The target was a DUF3630 family protein from Chitinophagaceae: MNPTLRNHVGYNEAVLDDDASYEKFHRWADVIADKLKISFTKKLDDFEALYWDFIYKGTALTLSFNIFNGISVFPSLEEKSEHFENAAIAELVDALKDADPGEA

The starting nanobody, numbered sequentially along its chain, was: QVQLVESGGGLVQAGGSLRLSCAASGSLSGFQYVGWYRQAPGKQRELVATILNNGHTSYADSVKGRFTISRDNAKNTVYLQMNSLKPEDTAVYYCRHVVLEDDETHAYWGQGTQVTVSS

Predicted starting complex, target first:
């Protein structure tokens, strides 16, 4: 599944996989770190959710898994900007096009 | 130390509304994630709604469009507005705050508040 955009008020979300697992989250984390040349800065590991923060193109983003929404990326900041955060998300979608995290 | 105090539960007729509150005491300035959970008699506890510190929200399909999770940072309080209540929403509702301190995840539970929806 190629990344797609989901619109929210004030920001976009890059959806990586609608049907997800802990294994797929970690495979996407590896792909993101390798292809985007980033390191994760904060990692929240919880029973039903994983939220890992990183910086991409100067923008703070969160790689997210929860049982409701699968695996996605969205801006980390509380005060969202329609310009910079959405540009970073769009660049991320392009950079991850045709990425293959493999199968579990 | 973090203590969570839940309130707002009670008995309501089907179609009615309730607003649950989860007030955090202590220095809960850095929560990363809050979830509302519920457990009906004889059933497993289930996640109902979440809100992240950046305002991102998620909902179980069974409550989408009827429930709204929100927060008031000035009061260190998270709310669950429950509209169009149905008898199947009857459960004990728990809030759970998750914080990340020194790269360690810590979770805190409230004591639960009963919601009963009569037909």
């Amino acid at each position: 599944m190629n990344p797609t955009l989901r619109n929210h008020v004030g920001y976009n979300e890059a959806v990586l996989d609608d049907d997800a697992s802990y294994e797929k989250f970690h495979r996407w984390a590896d792909v993101i770190a390798d292809k985007l040349k980033i390191s994760f800065t904060k990692k929240l590991d919880d029973f039903e959710a994983l939220y890992w923060d990183f910086i991409y193109k100067g923008t703070a983003l969160t790689l997210s898994f929860n049982i409701f929404n699968g695996i996605s990326v969205f801006p980390s900041l509380e005060e969202k900007s329609e310009h910079f955060e959405n540009a970073a998300i769009a660049e991320l979608v392009d950079a991850l096009k045709d990425a293959d995290p493999g199968e579990a | 130390q973090v203590q969570l105090v839940e309130s707002g539960g009670g008995l309501v007729q089907a179609g009615g509304s309730l607003r649950l509150s989860c007030a955090a005491s202590g220095s809960l300035s850095g929560f990363q994630y809050v979830g509302w959970y519920r457990q009906a008699p004889g059933k497993q506890r289930e996640l109902v709604a979440t809100i992240l510190n950046n305002g991102h929200t998620s909902y179980a399909d069974s409550v989408k469009g009827r429930f709204t999770i929100s927060r008031d940072n000035a009061k260190n309080t998270v709310y669950l507005q429950m509209n169009s209540l149905k008898p199947e929403d009857t459960a004990v509702y728990y809030c759970r705050h998750v914080v990340l301190e020194d790269d360690e995840t810590h979770a805190y539970w409230g004591q639960g508040t009963q919601v009963t929806v009569s037909s």

All structures and binding outcomes described here were computed rather than measured.

The first design combined Y33R, R96E and V98F, and its predicted affinity was severely compromised relative to the starting nanobody, the initial reference. Binder Tyr33 had rested against target Leu44, Asp46 and Tyr51, while in CDR3 Arg96 had formed a salt bridge with Asp46 and Val98 had touched Leu44. No reliable complex emerged. Placing glutamate opposite aspartate plausibly caused repulsion, although the mutations were not tested separately.

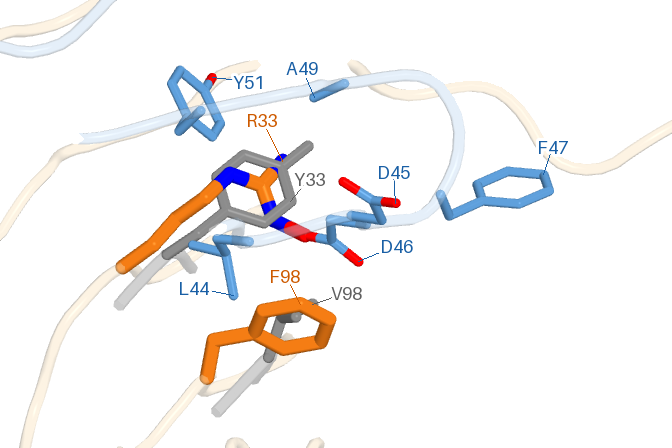
Y33R and V98F near target Leu44, Asp46 and Tyr51, with old side chains gray, new ones orange and target residues blue. Each close-up shows one of several predicted models, with close polar atoms joined by dashes; the text goes by what most predictions agree on, which may be fewer bonds.

With R96L and L100K, the binding outlook was strongly negative. These CDR3 mutations removed the charge paired with target Asp46 and put lysine where leucine had lain against target Lys42 and Lys43. Either could explain why the binder found no convincing placement.

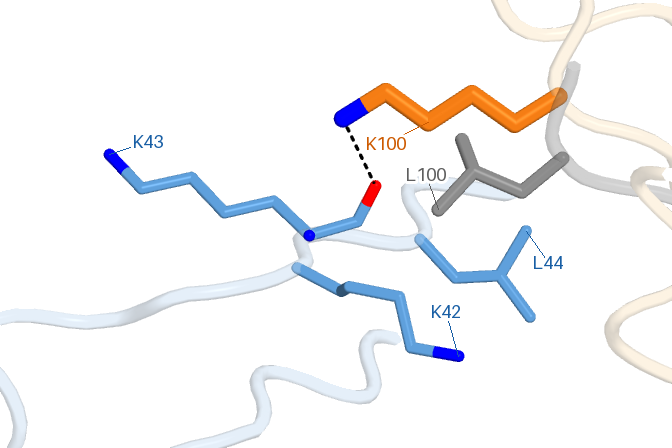
L100K beside target Lys42, Lys43 and Leu44.

For the N54D and S58P variant, predicted affinity declined sharply. In CDR2, Asn54 had hydrogen-bonded to the backbone of target Pro75, and Ser58 to target Asn66 and Asn69. The new binding geometry was uncertain, but neither replacement side chain normally donates hydrogen bonds, and proline may also have distorted the backbone.

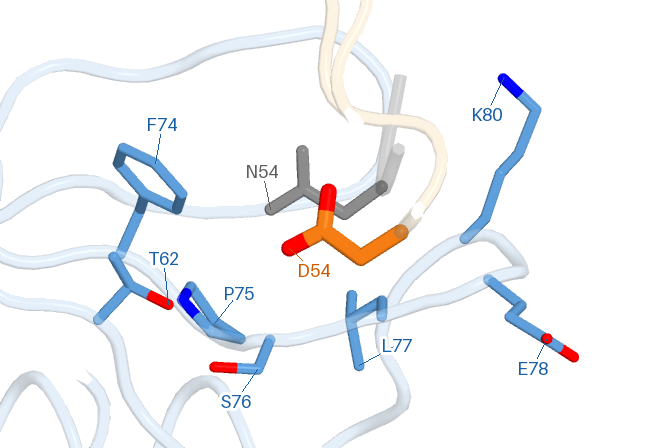
N54D near target Pro75, Ser76, Leu77 and Lys80.

Predicted affinity for L100R alone was compromised. Arginine reached the backbone of target Lys43 with a hydrogen bond but gave up leucine's contact with target Lys42, and binder Thr105 lost its bond to the target Asp45 backbone. Lysines have nonpolar stems and positive tips, so they probably suited leucine better than another cation.

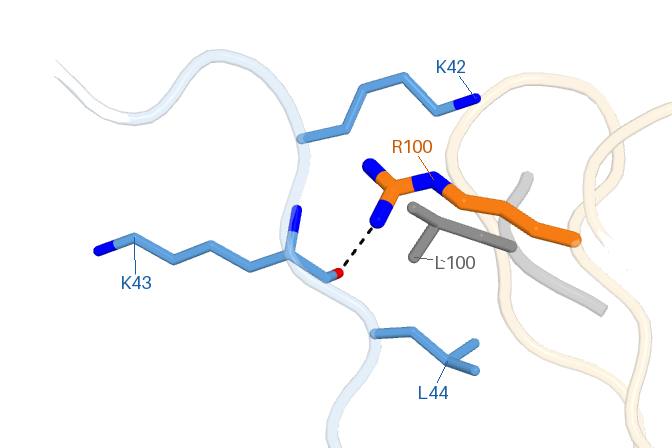
L100R beside target Lys42, Lys43 and Leu44.

The binding outlook for L52E, S58D and Y59H, all in CDR2, was likely negative. Binder Leu52 had nestled against target Tyr51 and Phe74. The nanobody now sat differently, with Glu52 against target Ile55, Asp58 grazing target Lys57 and Gly58, and His59 making no lasting contact. The cost of burying a charge against aromatic rings may have driven the move.

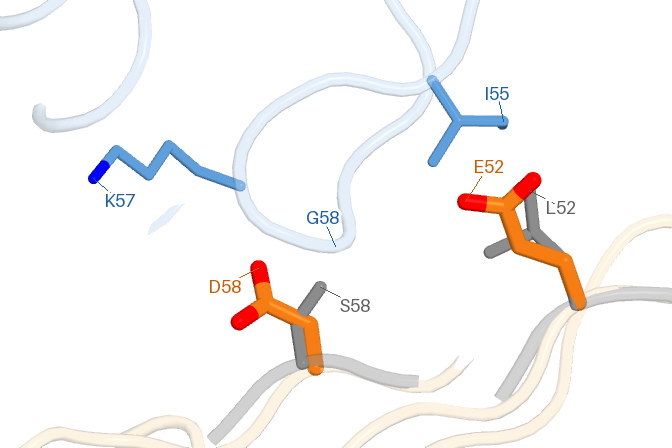
S58D and L52E near target Ile55, Lys57 and Gly58, with the old binder superimposed on the new pose.

For S58D alone, predicted affinity held steady, and the reference was retained. Like serine, aspartate hydrogen-bonded to target Asn66 and Asn69 and leaned on Phe68, consistent with asparagine's ability to donate to a carboxylate. This pointed to the other mutations, or the combination, as the cause of the preceding decline.

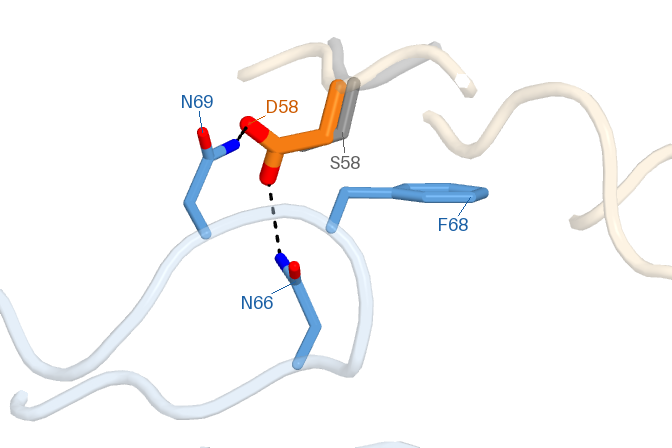
S58D beside target Asn66, Phe68 and Asn69.

Computed affinity for H56M, R96N and L100I was greatly compromised. Binder His56 had hydrogen-bonded to target Tyr11 and touched Phe74, and methionine offered neither its ring nor its polar nitrogens. As in both earlier designs that replaced binder Arg96, no dependable complex formed, suggesting without proving that its salt bridge mattered.

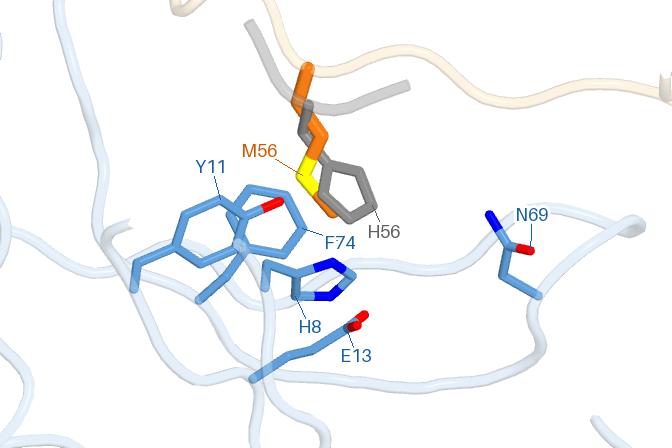
H56M near target Tyr11, Glu13 and Phe74.

With S58N, E104R and T105P, the binding outlook was likely negative. Binder Asn58 kept the hydrogen bond to target Asn66 but not to Asn69. In CDR3, Pro105 exchanged threonine's bond to the target Asp45 backbone for contact with Leu44, while position 104 stayed uninvolved. The lost hydrogen bonds may together have contributed.

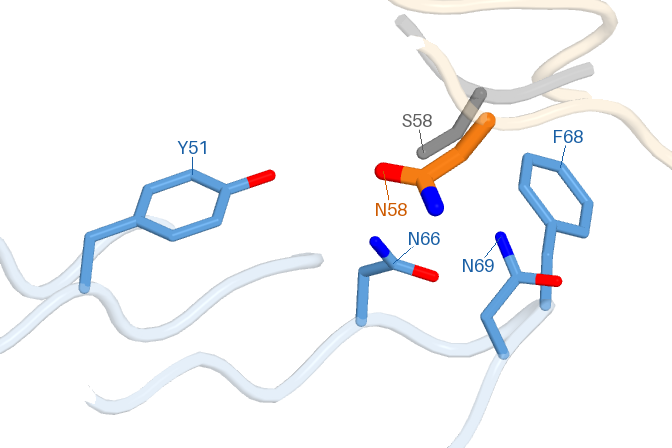
S58N beside target Asn66, Phe68 and Asn69.

For the F31L, N53S and T105P variant, modelled affinity held steady, and the mutations were not kept. In CDR1, Leu31 reached target Leu44, whereas phenylalanine had lacked a stable partner. Binder Ser53, like asparagine, only brushed target Glu78, and Pro105 again forfeited the bond to target Asp45. New nonpolar contact may have offset the polar losses.

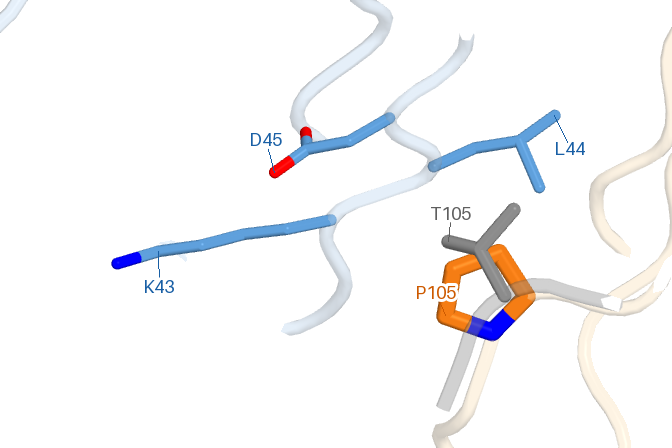
T105P near target Lys43, Leu44 and Asp45.

Predicted affinity for N54G and H56Y was improved, and this design became the reference. Binder Tyr56 lay against target Tyr11, Glu13 and Phe74, replacing histidine's hydrogen bond to Tyr11 with bonds to Glu13 and Asn69. Binder Gly54 gave up asparagine's hydrogen bonds, and Ser58 lost its own. The gain could have come from the larger ring, from glycine's backbone freedom, or from both.

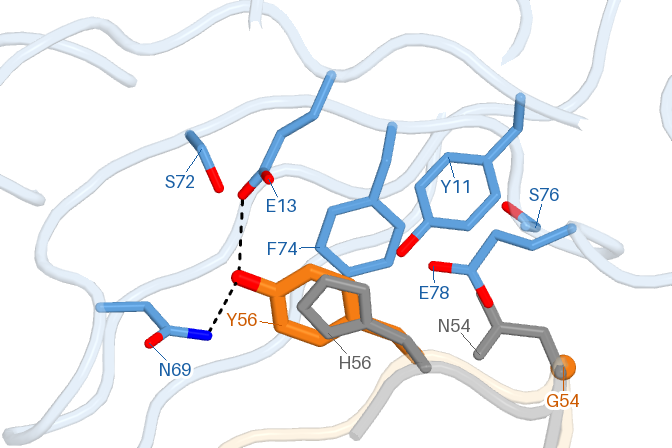
H56Y and N54G with target Tyr11, Glu13, Asn69, Phe74 and Glu78.

The binding outlook for L52F, Y56F and S58D was likely negative. Binder Phe52 added contact with target Thr62, and Asp58 bonded to target Asn66 and Asn69. Phe56 preserved the ring contacts but, lacking a hydroxyl, lost the bonds to target Glu13 and Asn69. That loss or the extra bulk at position 52 may have outweighed the additions.

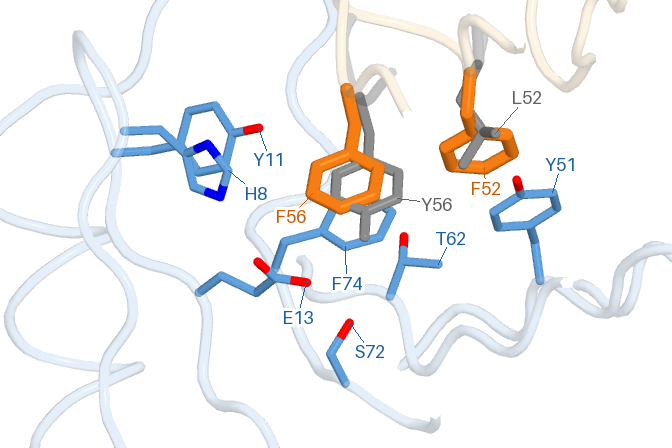
Y56F and L52F with target Tyr11, Glu13, Tyr51, Thr62 and Phe74.

For the L52G, S58N and E101R variant, expected affinity declined steeply. No trustworthy arrangement of the chains emerged. Binder Glu101 had made no persistent contact and Ser58 had only leaned on target Phe68, so the likeliest cause was removal of the leucine that covered target Tyr51 and Phe74.

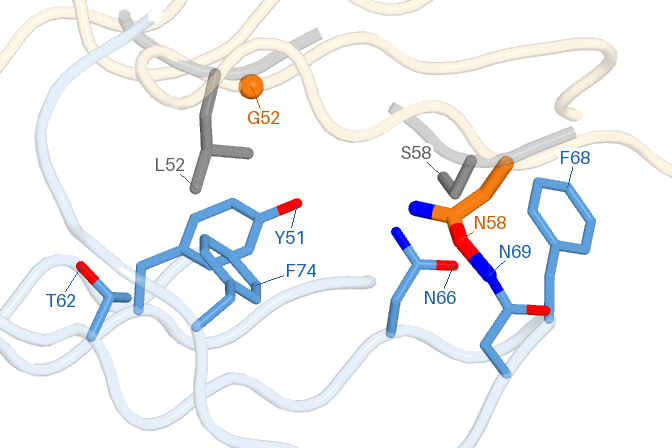
S58N and L52G near target Tyr51, Asn66, Phe68 and Phe74.

Computed affinity for F31R was improved, and the mutation joined the reference. Where phenylalanine had been unengaged, binder Arg31 formed salt bridges with target Asp53 and Glu78 and a hydrogen bond with Thr62. It also took over from binder Gln32 against target Leu44. Arginine apparently suited this site because its long stem could meet a nonpolar surface while its tip reached the acids.

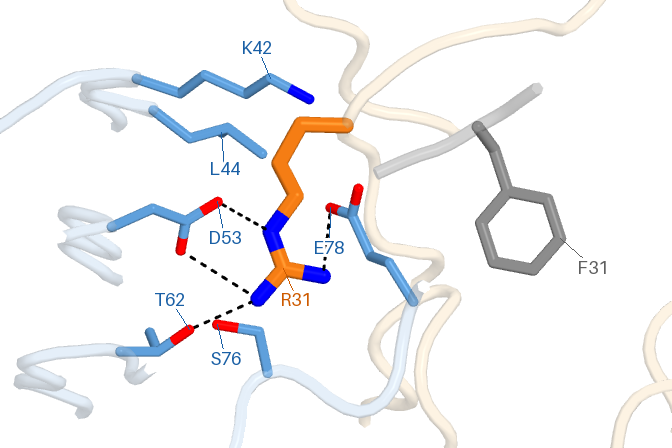
F31R with target Leu44, Asp53, Thr62 and Glu78, the old binder overlaid on the new pose.

With Y56P and T57P, the binding outlook was likely negative. Binder Pro56 touched target His8 and Phe74 but lost tyrosine's hydrogen bonds and its contact with target Tyr11. The backbone of binder Thr57 had bonded to target Asn69, which Pro57 scarcely reached. Consecutive prolines, rigid and lacking amide hydrogens, probably fitted this stretch poorly.

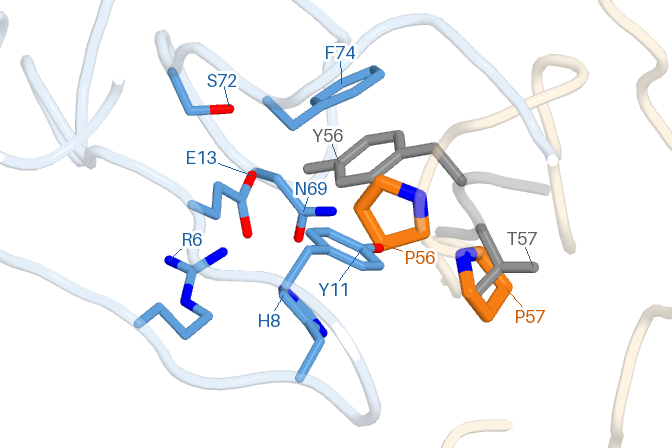
Y56P and T57P near target His8, Tyr11, Glu13, Asn69 and Phe74.

For the Y33L, Y56H and T105Q variant, predicted affinity improved, making it the reference. Binder Leu33 still covered target Leu44, Asp46 and Tyr51, though without tyrosine's hydrogen bond to Asp46. His56 traded bonds to target Glu13 and Asn69 for one to Tyr11 and, through its backbone, one to Glu78. Gln105 preserved the bond to the target Asp45 backbone. These exchanges neither clearly explained the gain nor singled out one mutation.

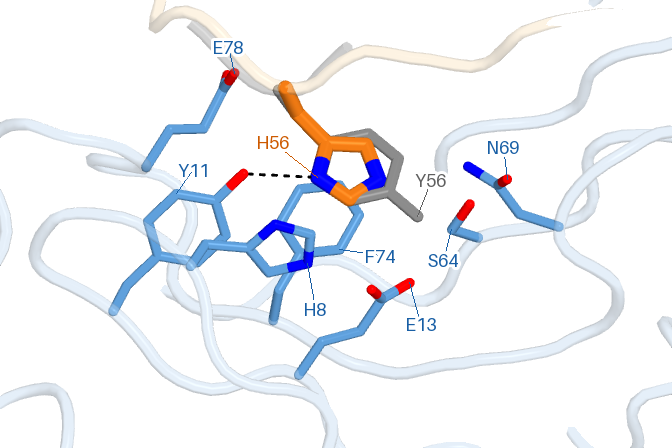
Y56H among target Tyr11, Glu13, Phe74 and Glu78.

Modelled affinity for H56E and Q105K was severely compromised. Binder Lys105 kept the bond to target Asp45 and added a salt bridge with Asp46, which binder Leu33 no longer touched. Glu56 retained histidine's hydrogen bonds but brought a negative charge close to target Glu13. That repulsion plausibly outweighed the new ion pair, although neither mutation was isolated.

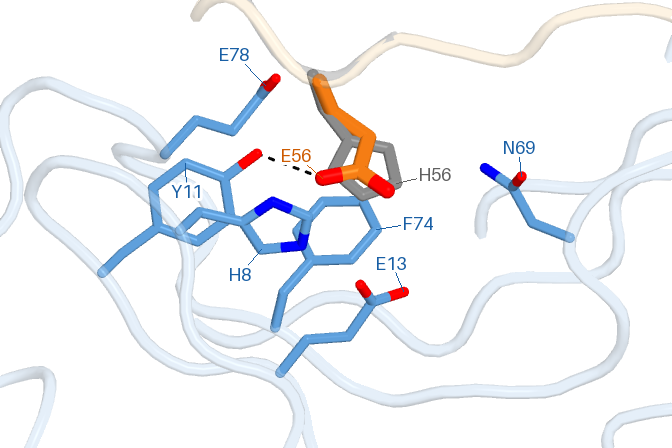
H56E among target Tyr11, Glu13, Phe74 and Glu78.

The best design overall carried F31R, Y33L, N54G and T105Q, with histidine restored at position 56, and was predicted to bind far better than the starting nanobody. Its sequence was: QVQLVESGGGLVQAGGSLRLSCAASGSLSGRQLVGWYRQAPGKQRELVATILNGGHTSYADSVKGRFTISRDNAKNTVYLQMNSLKPEDTAVYYCRHVVLEDDEQHAYWGQGTQVTVSS

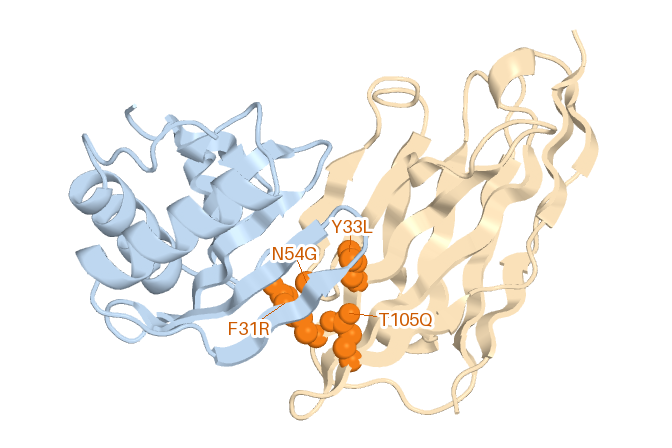
The whole final complex, with the target pale blue, the binder pale orange and side chains that differ from the start as orange spheres.

Taken together, the predictions favored a binder that met the target's acids with arginine and covered its nonpolar patches. Binder Arg31, facing target Asp53 and Glu78, was the only gain traced to a single mutation, while support for Arg96 opposite target Asp46 came from combinations. Nonpolar side chains at binder positions 33, 98 and 100 surrounded target Leu44, and leucine at 52 covered target Tyr51 and Phe74. The preferred designs also had glycine at 54, a hydrogen-bonding ring such as histidine or tyrosine at 56, and a neutral polar residue at 105 reaching the target Asp45 backbone. Position 58 accepted serine or aspartate.

The predictions disfavored positive charge at binder position 100, beside the target's lysines. On the weaker evidence of combined mutations, they also argued against replacing Arg96, against acids at 52 or 56, against glycine at 52, and against proline at 56 through 58.